Mutating a nanobody against a murein L,D-transpeptidase

The starting design is a 122-residue nanobody whose three CDR loops lie against a patch of strands and loops on a murein L,D-transpeptidase from Propionibacteriaceae. Every structure and binding outcome here comes from computational prediction, not measurement.

Target: MNVMRPGPALMERGSKGDDVKDLQARLKQIAWYSKLIDGVYGDGTVAAVKGFQAKREIPVTGEADQRTLDRLRAMTRKPTTDELNNVKPKAGSSTMSLDDRCLEGRVICISKKQRRLAWVVNGKIQDTMSVRFGSELTPTRNGVFSVYWKSRNHVSKLYDTAMPYALFFSGGQAVHYSADFAARGYNGSSHGCVNVRDKGAVAALFDAVREGDKVVVYAG

Starting design: QVQLVESGGGSVQAGGSLRLSCAASGSIFKILVMGWYRQAPGKQRELVAAIDSGGNTKYADFVKGRFTISRDNAKNTVYLQMNSLKPEDTAVYYCKAYGLPRRGSTQVYQYWGQGTQVTVSS

Folding the sequences together gives this model.
């Protein structure tokens, strides 16, 4: 029976800093660490390291030696800034092809082909989210508009439905959260509004957008 | 030509009440939102309250339940009931509307009234 000797601890309980954040983020990538990345080698980090070490059949010390780090780095990728800052990844594509009208100022950019909405500030995408549109009978209007009205807890009198986080841009058409879109996906349509299924994303958009901000709805 | 005509302003003692009215008239297809803004001397114009055609309302934080906005869609008229008035409510109150000037229009236009003075004495 071969007994591996543990190497010197490079990080251990009580360690703090960016190297601990890197460790925690990598352990999170492979589901050994589930807590927030705080850069503090506490009980959660000790438990995660022990679990990883046990599974990889290396000495179970709860301390990060060179062997532990080498194995972990071989099984993970360098963490992104978003991962290190506990930013949840967005579902679907994080990239979106922007219409030229989206490249200046504060713009809600809505692509029918991509079925995506982007919040864009000075040409830089701040967030994206999946969207659903109106049917051929009640199509979502293409063009350039402005947000003229915001209604956080909106109720549509016409359809007797909730429209949380409504950002109105063209007549009665608005960007809003849709529980139906969250439930049914693209197996359905709106009556012309731009439905969002990620409630948190559209709530954040609602808080960021001001009346007067530009809205571009485009085919491609 | 669209006109918004405010009425109901005036002077009142602190703790008193006033009811503002604003009627929209002229060549307009549909009024989507009506509301009230105010401007005190030396300050920027600020939202007080607004209401859409379905009755959804928005109030500024400083209202704190003292004001109530309501709307008569048939008359294209918005009302602001102002209770528990304070000297800091002294301002010119402006009616504002968002509307569609004609059937088929996709662009929303803004319309402003000329304002009505509200003065609250301590």
């Amino acid at each position: 029976m071969n007994v591996m000797r543990p190497g010197p601890a490079l990080m251990e309980r009580g360690s703090k800093g960016d190297d601990v954040k890197d460790l925690q983020a990598r352990l999170k990538q492979i589901a050994w660490y589930s807590k927030l990345i705080d850069g503090v080698y506490g009980d959660g980090t000790v438990a995660a390291v022990k679990g990883f070490q046990a599974k990889r059949e290396i000495p179970v010390t709860g301390e990060a030696d060179q062997r532990t780090l080498d194995r972990l780095r071989a099984m993970t990728r360098k963490p992104t800034t978003d991962e290190l800052n506990n930013v949840k990844p967005k579902a679907g594509s994080s990239t979106m092809s922007l219409d030229d009208r989206c490249l200046e100022g504060r713009v809600i950019c809505i692509s029918k082909k991509q079925r995506r909405l982007a919040w864009v500030v000075n040409g830089k995408i701040q967030d994206t989210m999946s969207v659903r549109f109106g049917s051929e009978l009640t199509p979502t209007r293409n063009g350039v508009f402005s947000v003229y009205w915001k209604s956080r807890n909106h109720v549509s009198k016409l359809y007797d439905t909730a429209m949380p986080y409504a950002l109105f841009f063209s007549g009665g058409q608005a960007v809003h959260y849709s529980a139906d879109f969250a439930a049914r996906g693209y197996n359905g349509s709106s009556h012309g509004c731009v439905n969002v299924r990620d409630k948190g994303a559209v709530a954040a958009l609602f808080d960021a957008v001001r009346e007067g901000d530009k809205v571009v709805v485009y085919a491609g | 030509q669209v006109q918004l005509v405010e009425s109901g302003g005036g002077s009142v003692q602190a703790g008193g009440s006033l009811r503002l009215s604003c009627a929209a008239s002229g060549s307009i297809f549909k009024i989507l939102v009506m509301g009230w803004y105010r401007q005190a001397p030396g300050k920027q114009r600020e939202l007080v309250a607004a209401i859409d055609s379905g009755g959804n309302t928005k109030y500024a934080d400083f209202v704190k339940g003292r004001f109530t906005i309501s709307r008569d869609n048939a008359k294209n008229t918005v009302y602001l009931q102002m209770n528990s008035l304070k000297p800091e409510d002294t301002a010119v109150y402006y009616c504002k509307a968002y509307g569609l000037p004609r059937r088929g229009s996709t662009q929303v236009y803004q319309y402003w009234g000329q304002g009505t003075q509200v003065t609250v004495s301590s």

Residues are numbered sequentially along each chain, not by an antibody scheme. The binder's Leu32, Tyr98 and Val108 gather around target Tyr148, while its Val33, Ala50 and Lys58 rest against target Trp149. Binder Lys58 and Tyr98 also make polar contacts with target Glu211. In CDR2, Asn56 hydrogen-bonds to the target's His154 and Val155 backbone. In CDR3, Thr106 meets target Arg141 and Ser170, and Gln107 bonds to the backbone of target Val144.

1. My read on G54D is a predicted gain in affinity. Binder Gly54 only grazes target Lys157, whereas Asp54 lies against it and makes a backbone hydrogen bond to it. A negative side chain plausibly suits this lysine-bearing loop. Elsewhere, binder Val33 gains contact with target Tyr148 and binder Asp52 bonds to target Trp149, while binder Tyr98 loses its bond to target Glu211. G54D is carried forward.

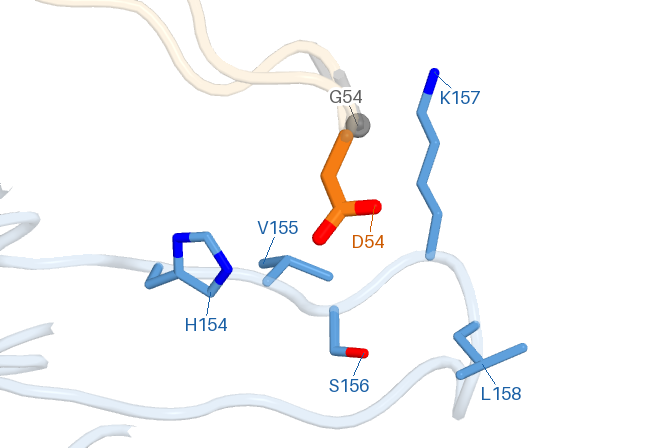
G54D beside target His154, Ser156 and Lys157, with the old side chain gray, the new one orange and target residues blue. Here and below, any dashes link polar atoms that lie close in one sampled model; the text goes by what most predictions agree on, which may be fewer bonds.

2. Engineered into the best design so far, V33I and D52N are predicted to loosen binding sharply. Beforehand, binder Val33 touches target Tyr148 and Trp149, and binder Asp52 hydrogen-bonds to target Trp149 and His154. The mutant cannot be placed reliably. Extra bulk may crowd the rings, or the neutral amide may be a poorer acceptor than the carboxylate. Both mutations are dropped.

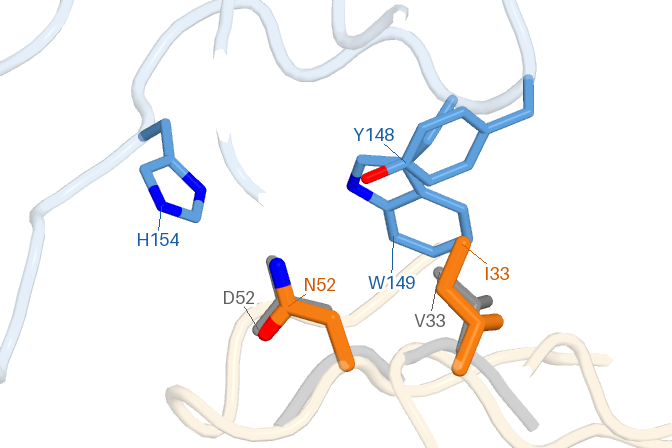
D52N and V33I with target Tyr148, Trp149 and His154.

3. Computationally, the binder carrying L32Q, I51G, N56S and Y98N compares very unfavorably with the best design so far. No dependable complex emerges. Binder Leu32 and Tyr98, both partners of target Tyr148, become polar amides, and serine may be too short to reach target His154 and Val155 as Asn56 does. The blame cannot be divided among the four mutations, and none is kept.

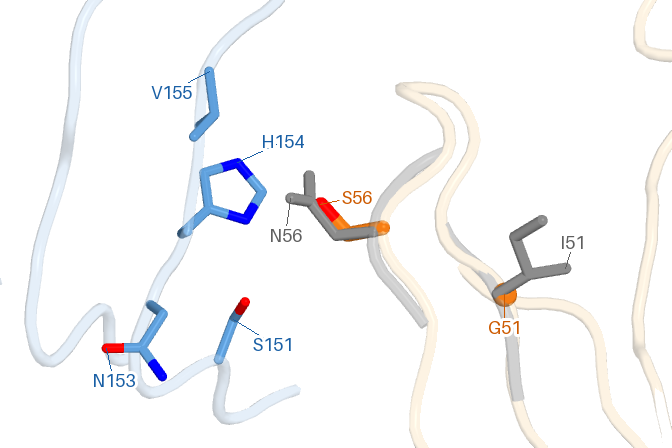
N56S and I51G, overlaid on the earlier design's pose, near target Asn153, His154 and Val155.

4. Here is what S53D does to this binder: it lowers predicted affinity. Binder Ser53 has no consistent target contact, and the mutant's placement is uncertain, so contacts do not explain the loss. The mutation is set aside.

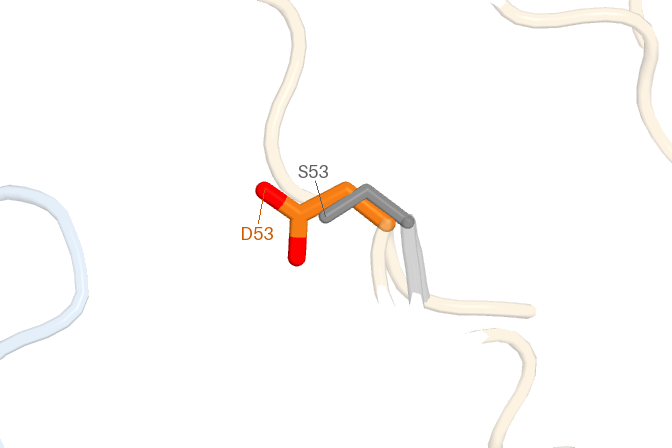
S53D, with no target residue close enough to draw.

5. For I51L with T106G, the predicted consequence for complex formation is a large gain. Binder position 51 just brushes target Trp149 with either side chain. Binder Gly106 gives up threonine's contact with target Arg141, keeps the backbone bond to target Ser170, and adds a bond between its backbone and that of target Gly171. Glycine may let the two chains approach more closely. Binder Asp54 also gains hydrogen bonds to the target's His154 and Lys157 backbone. The mutations share the credit, and both are kept.

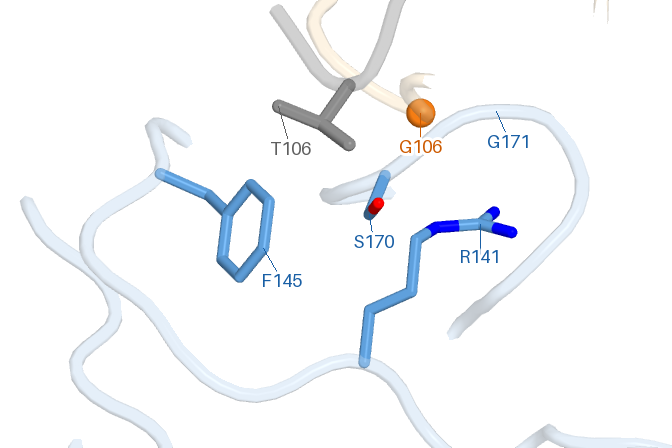
T106G among target Arg141, Phe145, Ser170 and Gly171.

6. My read on N56R is a large predicted loss in affinity. Binder Asn56 sits against target His154 and hydrogen-bonds to it; with arginine, no convincing binding mode appears. A long, positive side chain probably fits poorly here, near target Lys157. Asn56 stays.

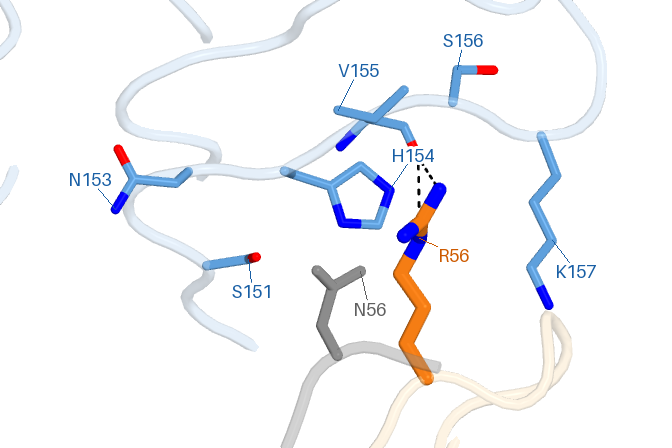
N56R beside target His154, Val155 and Lys157.

7. Added to the best design so far, A50G, S53D, Y98V and S105A tighten modelled binding. Binder Val98 still contacts target Tyr148, so this position does not need a ring. Binder Gly50 loses most of alanine's contact with target Trp149. Binder Asp53 only skims target Lys157, as binder Ala105 does target Arg141 and Gly171. These contacts do not explain the gain. S53D, unfavorable alone earlier, is either offset or better suited to this background. All four are carried forward.

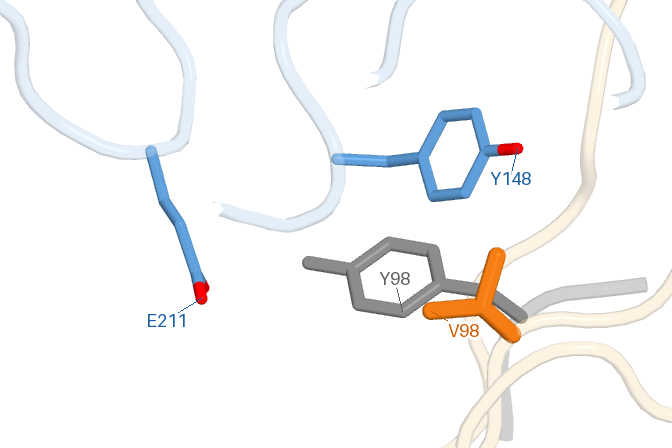
Y98V with target Tyr148 and Glu211.

8. Computationally, the mutant with L51I, N56S, A105E and G106T binds far less favorably than the best design so far. It has no trustworthy placement. It reverses both mutations of mutant 5, removing the glycine that bonds to target Gly171, and shortens the side chain that bonds to target His154 and Val155. Either change could matter, as could the new glutamate. Nothing is kept.

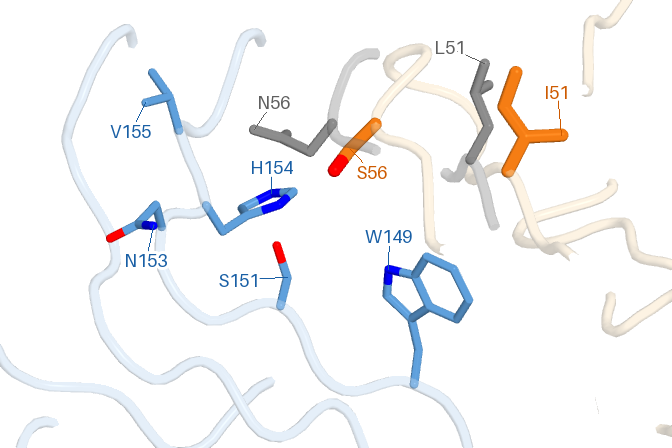
N56S and L51I with target Trp149, His154 and Val155.

9. What G104Q does to this binder is leave predicted affinity about unchanged. Binder position 104 bonds to target Arg141 through its backbone, which glutamine can do as well as glycine. Gly104 stays.

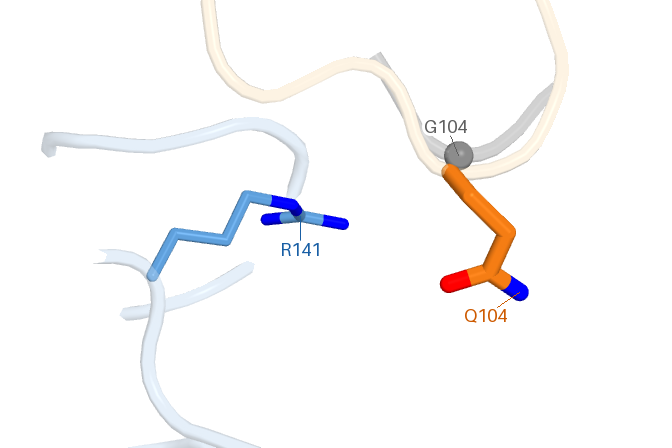
G104Q beside target Arg141.

10. For G104Q with Q110K, the computed consequence for binding is no real difference. This time binder Gln104 only grazes target Arg141, suggesting that the backbone bond contributes little. Binder Lys110, like the glutamine it replaces, stays at the fringe of target Tyr148, and it also brushes target Ser146. The pair is not adopted.

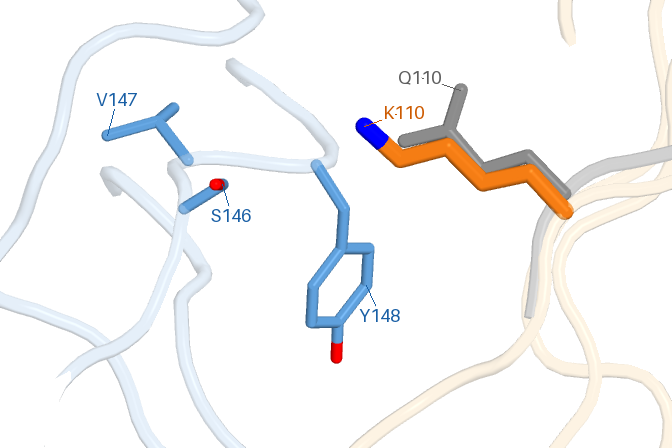
Q110K near target Ser146, Val147 and Tyr148.

11. My read on N56I with L100V is probably no real difference in predicted affinity. Binder Ile56 still rests on target His154 but loses asparagine's hydrogen bonds to it and to target Val155. Binder Asp52 also loses its bond to that histidine. Binder position 100 hardly reaches target Gly171 either way. Close fit at position 56 may therefore matter more than hydrogen bonding. Neither mutation is kept.

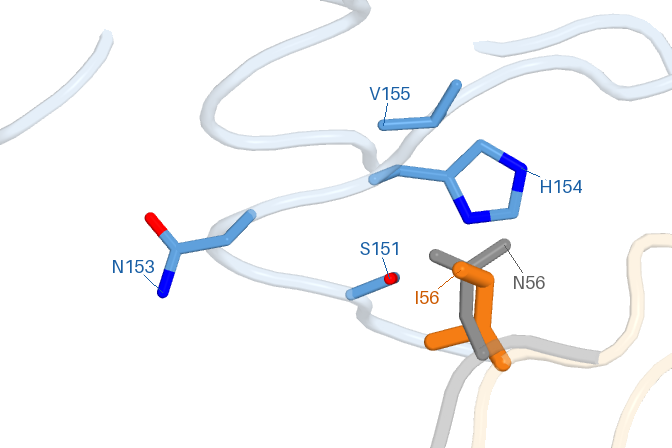
N56I with target Ser151, Asn153, His154 and Val155.

12. Built into the best design so far, V33Y and L100W greatly loosen predicted binding. The complex can no longer be modelled with confidence. Binder Val33 fits against both target Tyr148 and Trp149, where tyrosine may lack room. This agrees with mutant 2, but neither mutant isolates position 33, and the bulky Trp100 could also disturb the binder's CDR3. Both are discarded.

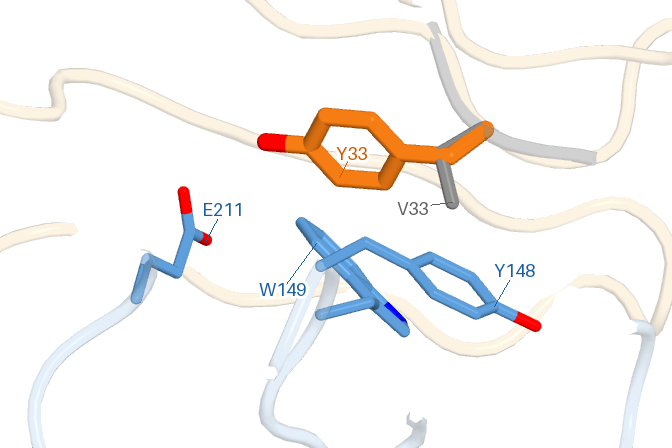
V33Y, overlaid on the earlier design's pose, with target Tyr148, Trp149 and Glu211.

13. Computationally, the binder carrying K96S binds much less favorably than the best design so far. Binder Lys96 forms a salt bridge with target Glu211, while the short, neutral serine makes no lasting target contact. As the only mutation, it points to this charge pair as an important anchor. Lys96 stays.

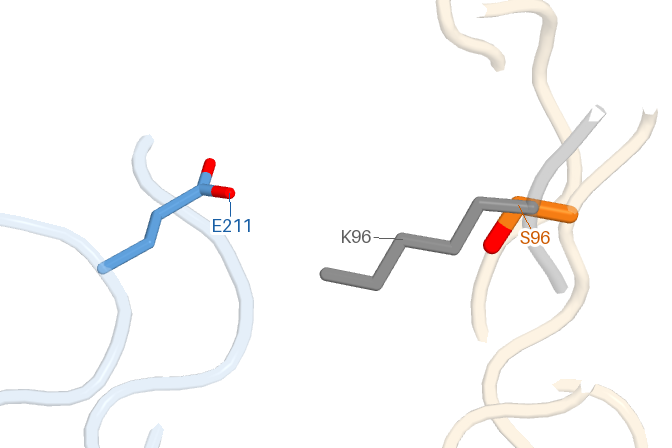
K96S with target Glu211.

14. Here is what K58Y and Q110K do together: they raise predicted affinity. Binder Tyr58 keeps the contact with target Trp149 but gives up lysine's salt bridge to target Glu211 and its bond to the backbone of target Lys150. An aromatic ring may suit the tryptophan better, and binder Lys96 still pairs with the glutamate. Binder Lys110 remains marginal beside target Ser146 and Tyr148. It made no evident difference in mutant 10, so K58Y is the likelier cause, though it is not tested alone. Both are carried forward.

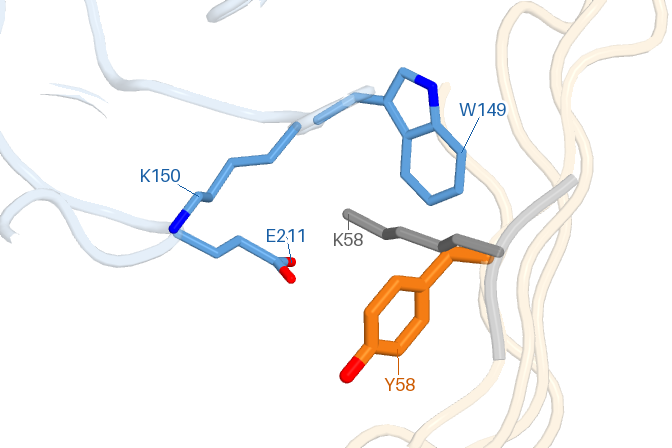
K58Y with target Trp149, Lys150 and Glu211.

15. For N56S with G106E, the predicted consequence for complex formation is a large loss. The mutant finds no reliable position on the target. Serine may miss the contacts that binder Asn56 makes with target His154 and Val155, and glutamate may obstruct the backbone bond from binder Gly106 to target Gly171. Every mutant containing N56S fares badly, but always alongside other mutations. Neither is kept.

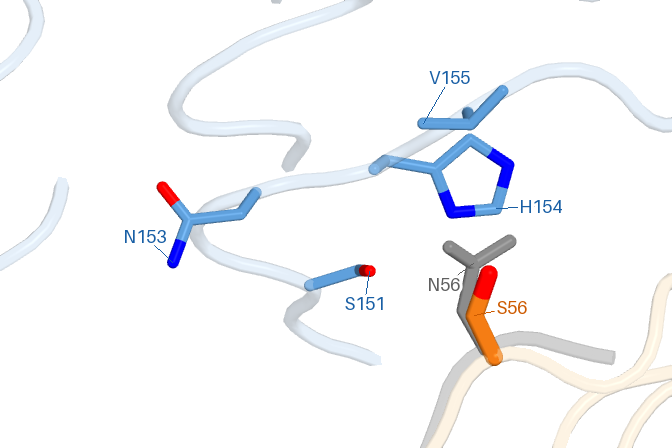
N56S, overlaid on the earlier design's pose, near target Asn153, His154 and Val155.

The best design overall is mutant 14, which is predicted to bind far better than the start and has a confidently modelled interface. It carries A50G, I51L, S53D, G54D, K58Y, Y98V, S105A, T106G and Q110K.

Final design: QVQLVESGGGSVQAGGSLRLSCAASGSIFKILVMGWYRQAPGKQRELVAGLDDDGNTYYADFVKGRFTISRDNAKNTVYLQMNSLKPEDTAVYYCKAVGLPRRGAGQVYKYWGQGTQVTVSS

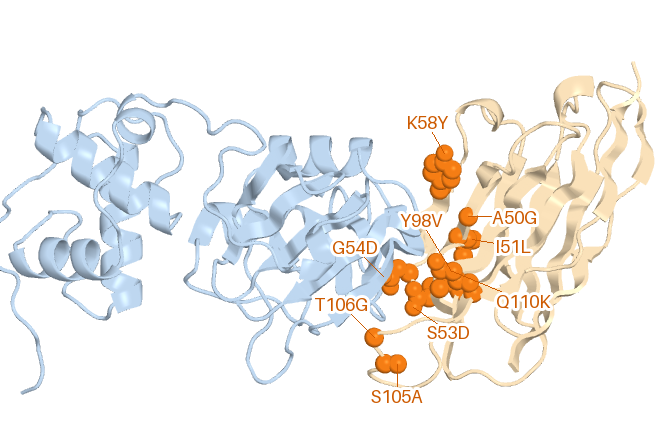
The final complex, with the target pale blue, the binder pale orange and side chains that differ from the start as orange spheres.

The predictions favor a binder that covers target Tyr148 and Trp149 with nonpolar surface: aliphatic side chains at binder positions 32, 33, 98 and 108, and probably an aromatic one at 58. Target Glu211 calls for a positive partner at binder position 96, accompanied by a hydrogen bond from framework Tyr37.

Along the target loop from His154 to Lys157, the predictions favor aspartate at binder position 54 and a medium-sized residue at 56, where asparagine or isoleucine serves. Binder Asp52 bridges target Trp149 and His154. In CDR3, Gly106, introduced together with Leu51, pairs with the backbone of target Gly171, while Gln107 engages target Val144 and Phe145. Binder positions 104 and 110 tolerate the changes tried.

The clearest things to avoid in the binder are losing Lys96 and placing arginine at 56. Combined mutants argue more tentatively against extra bulk at 33, polar amides at 32 and 98, loss of the charge at 52, serine at 56 and replacement of Gly106.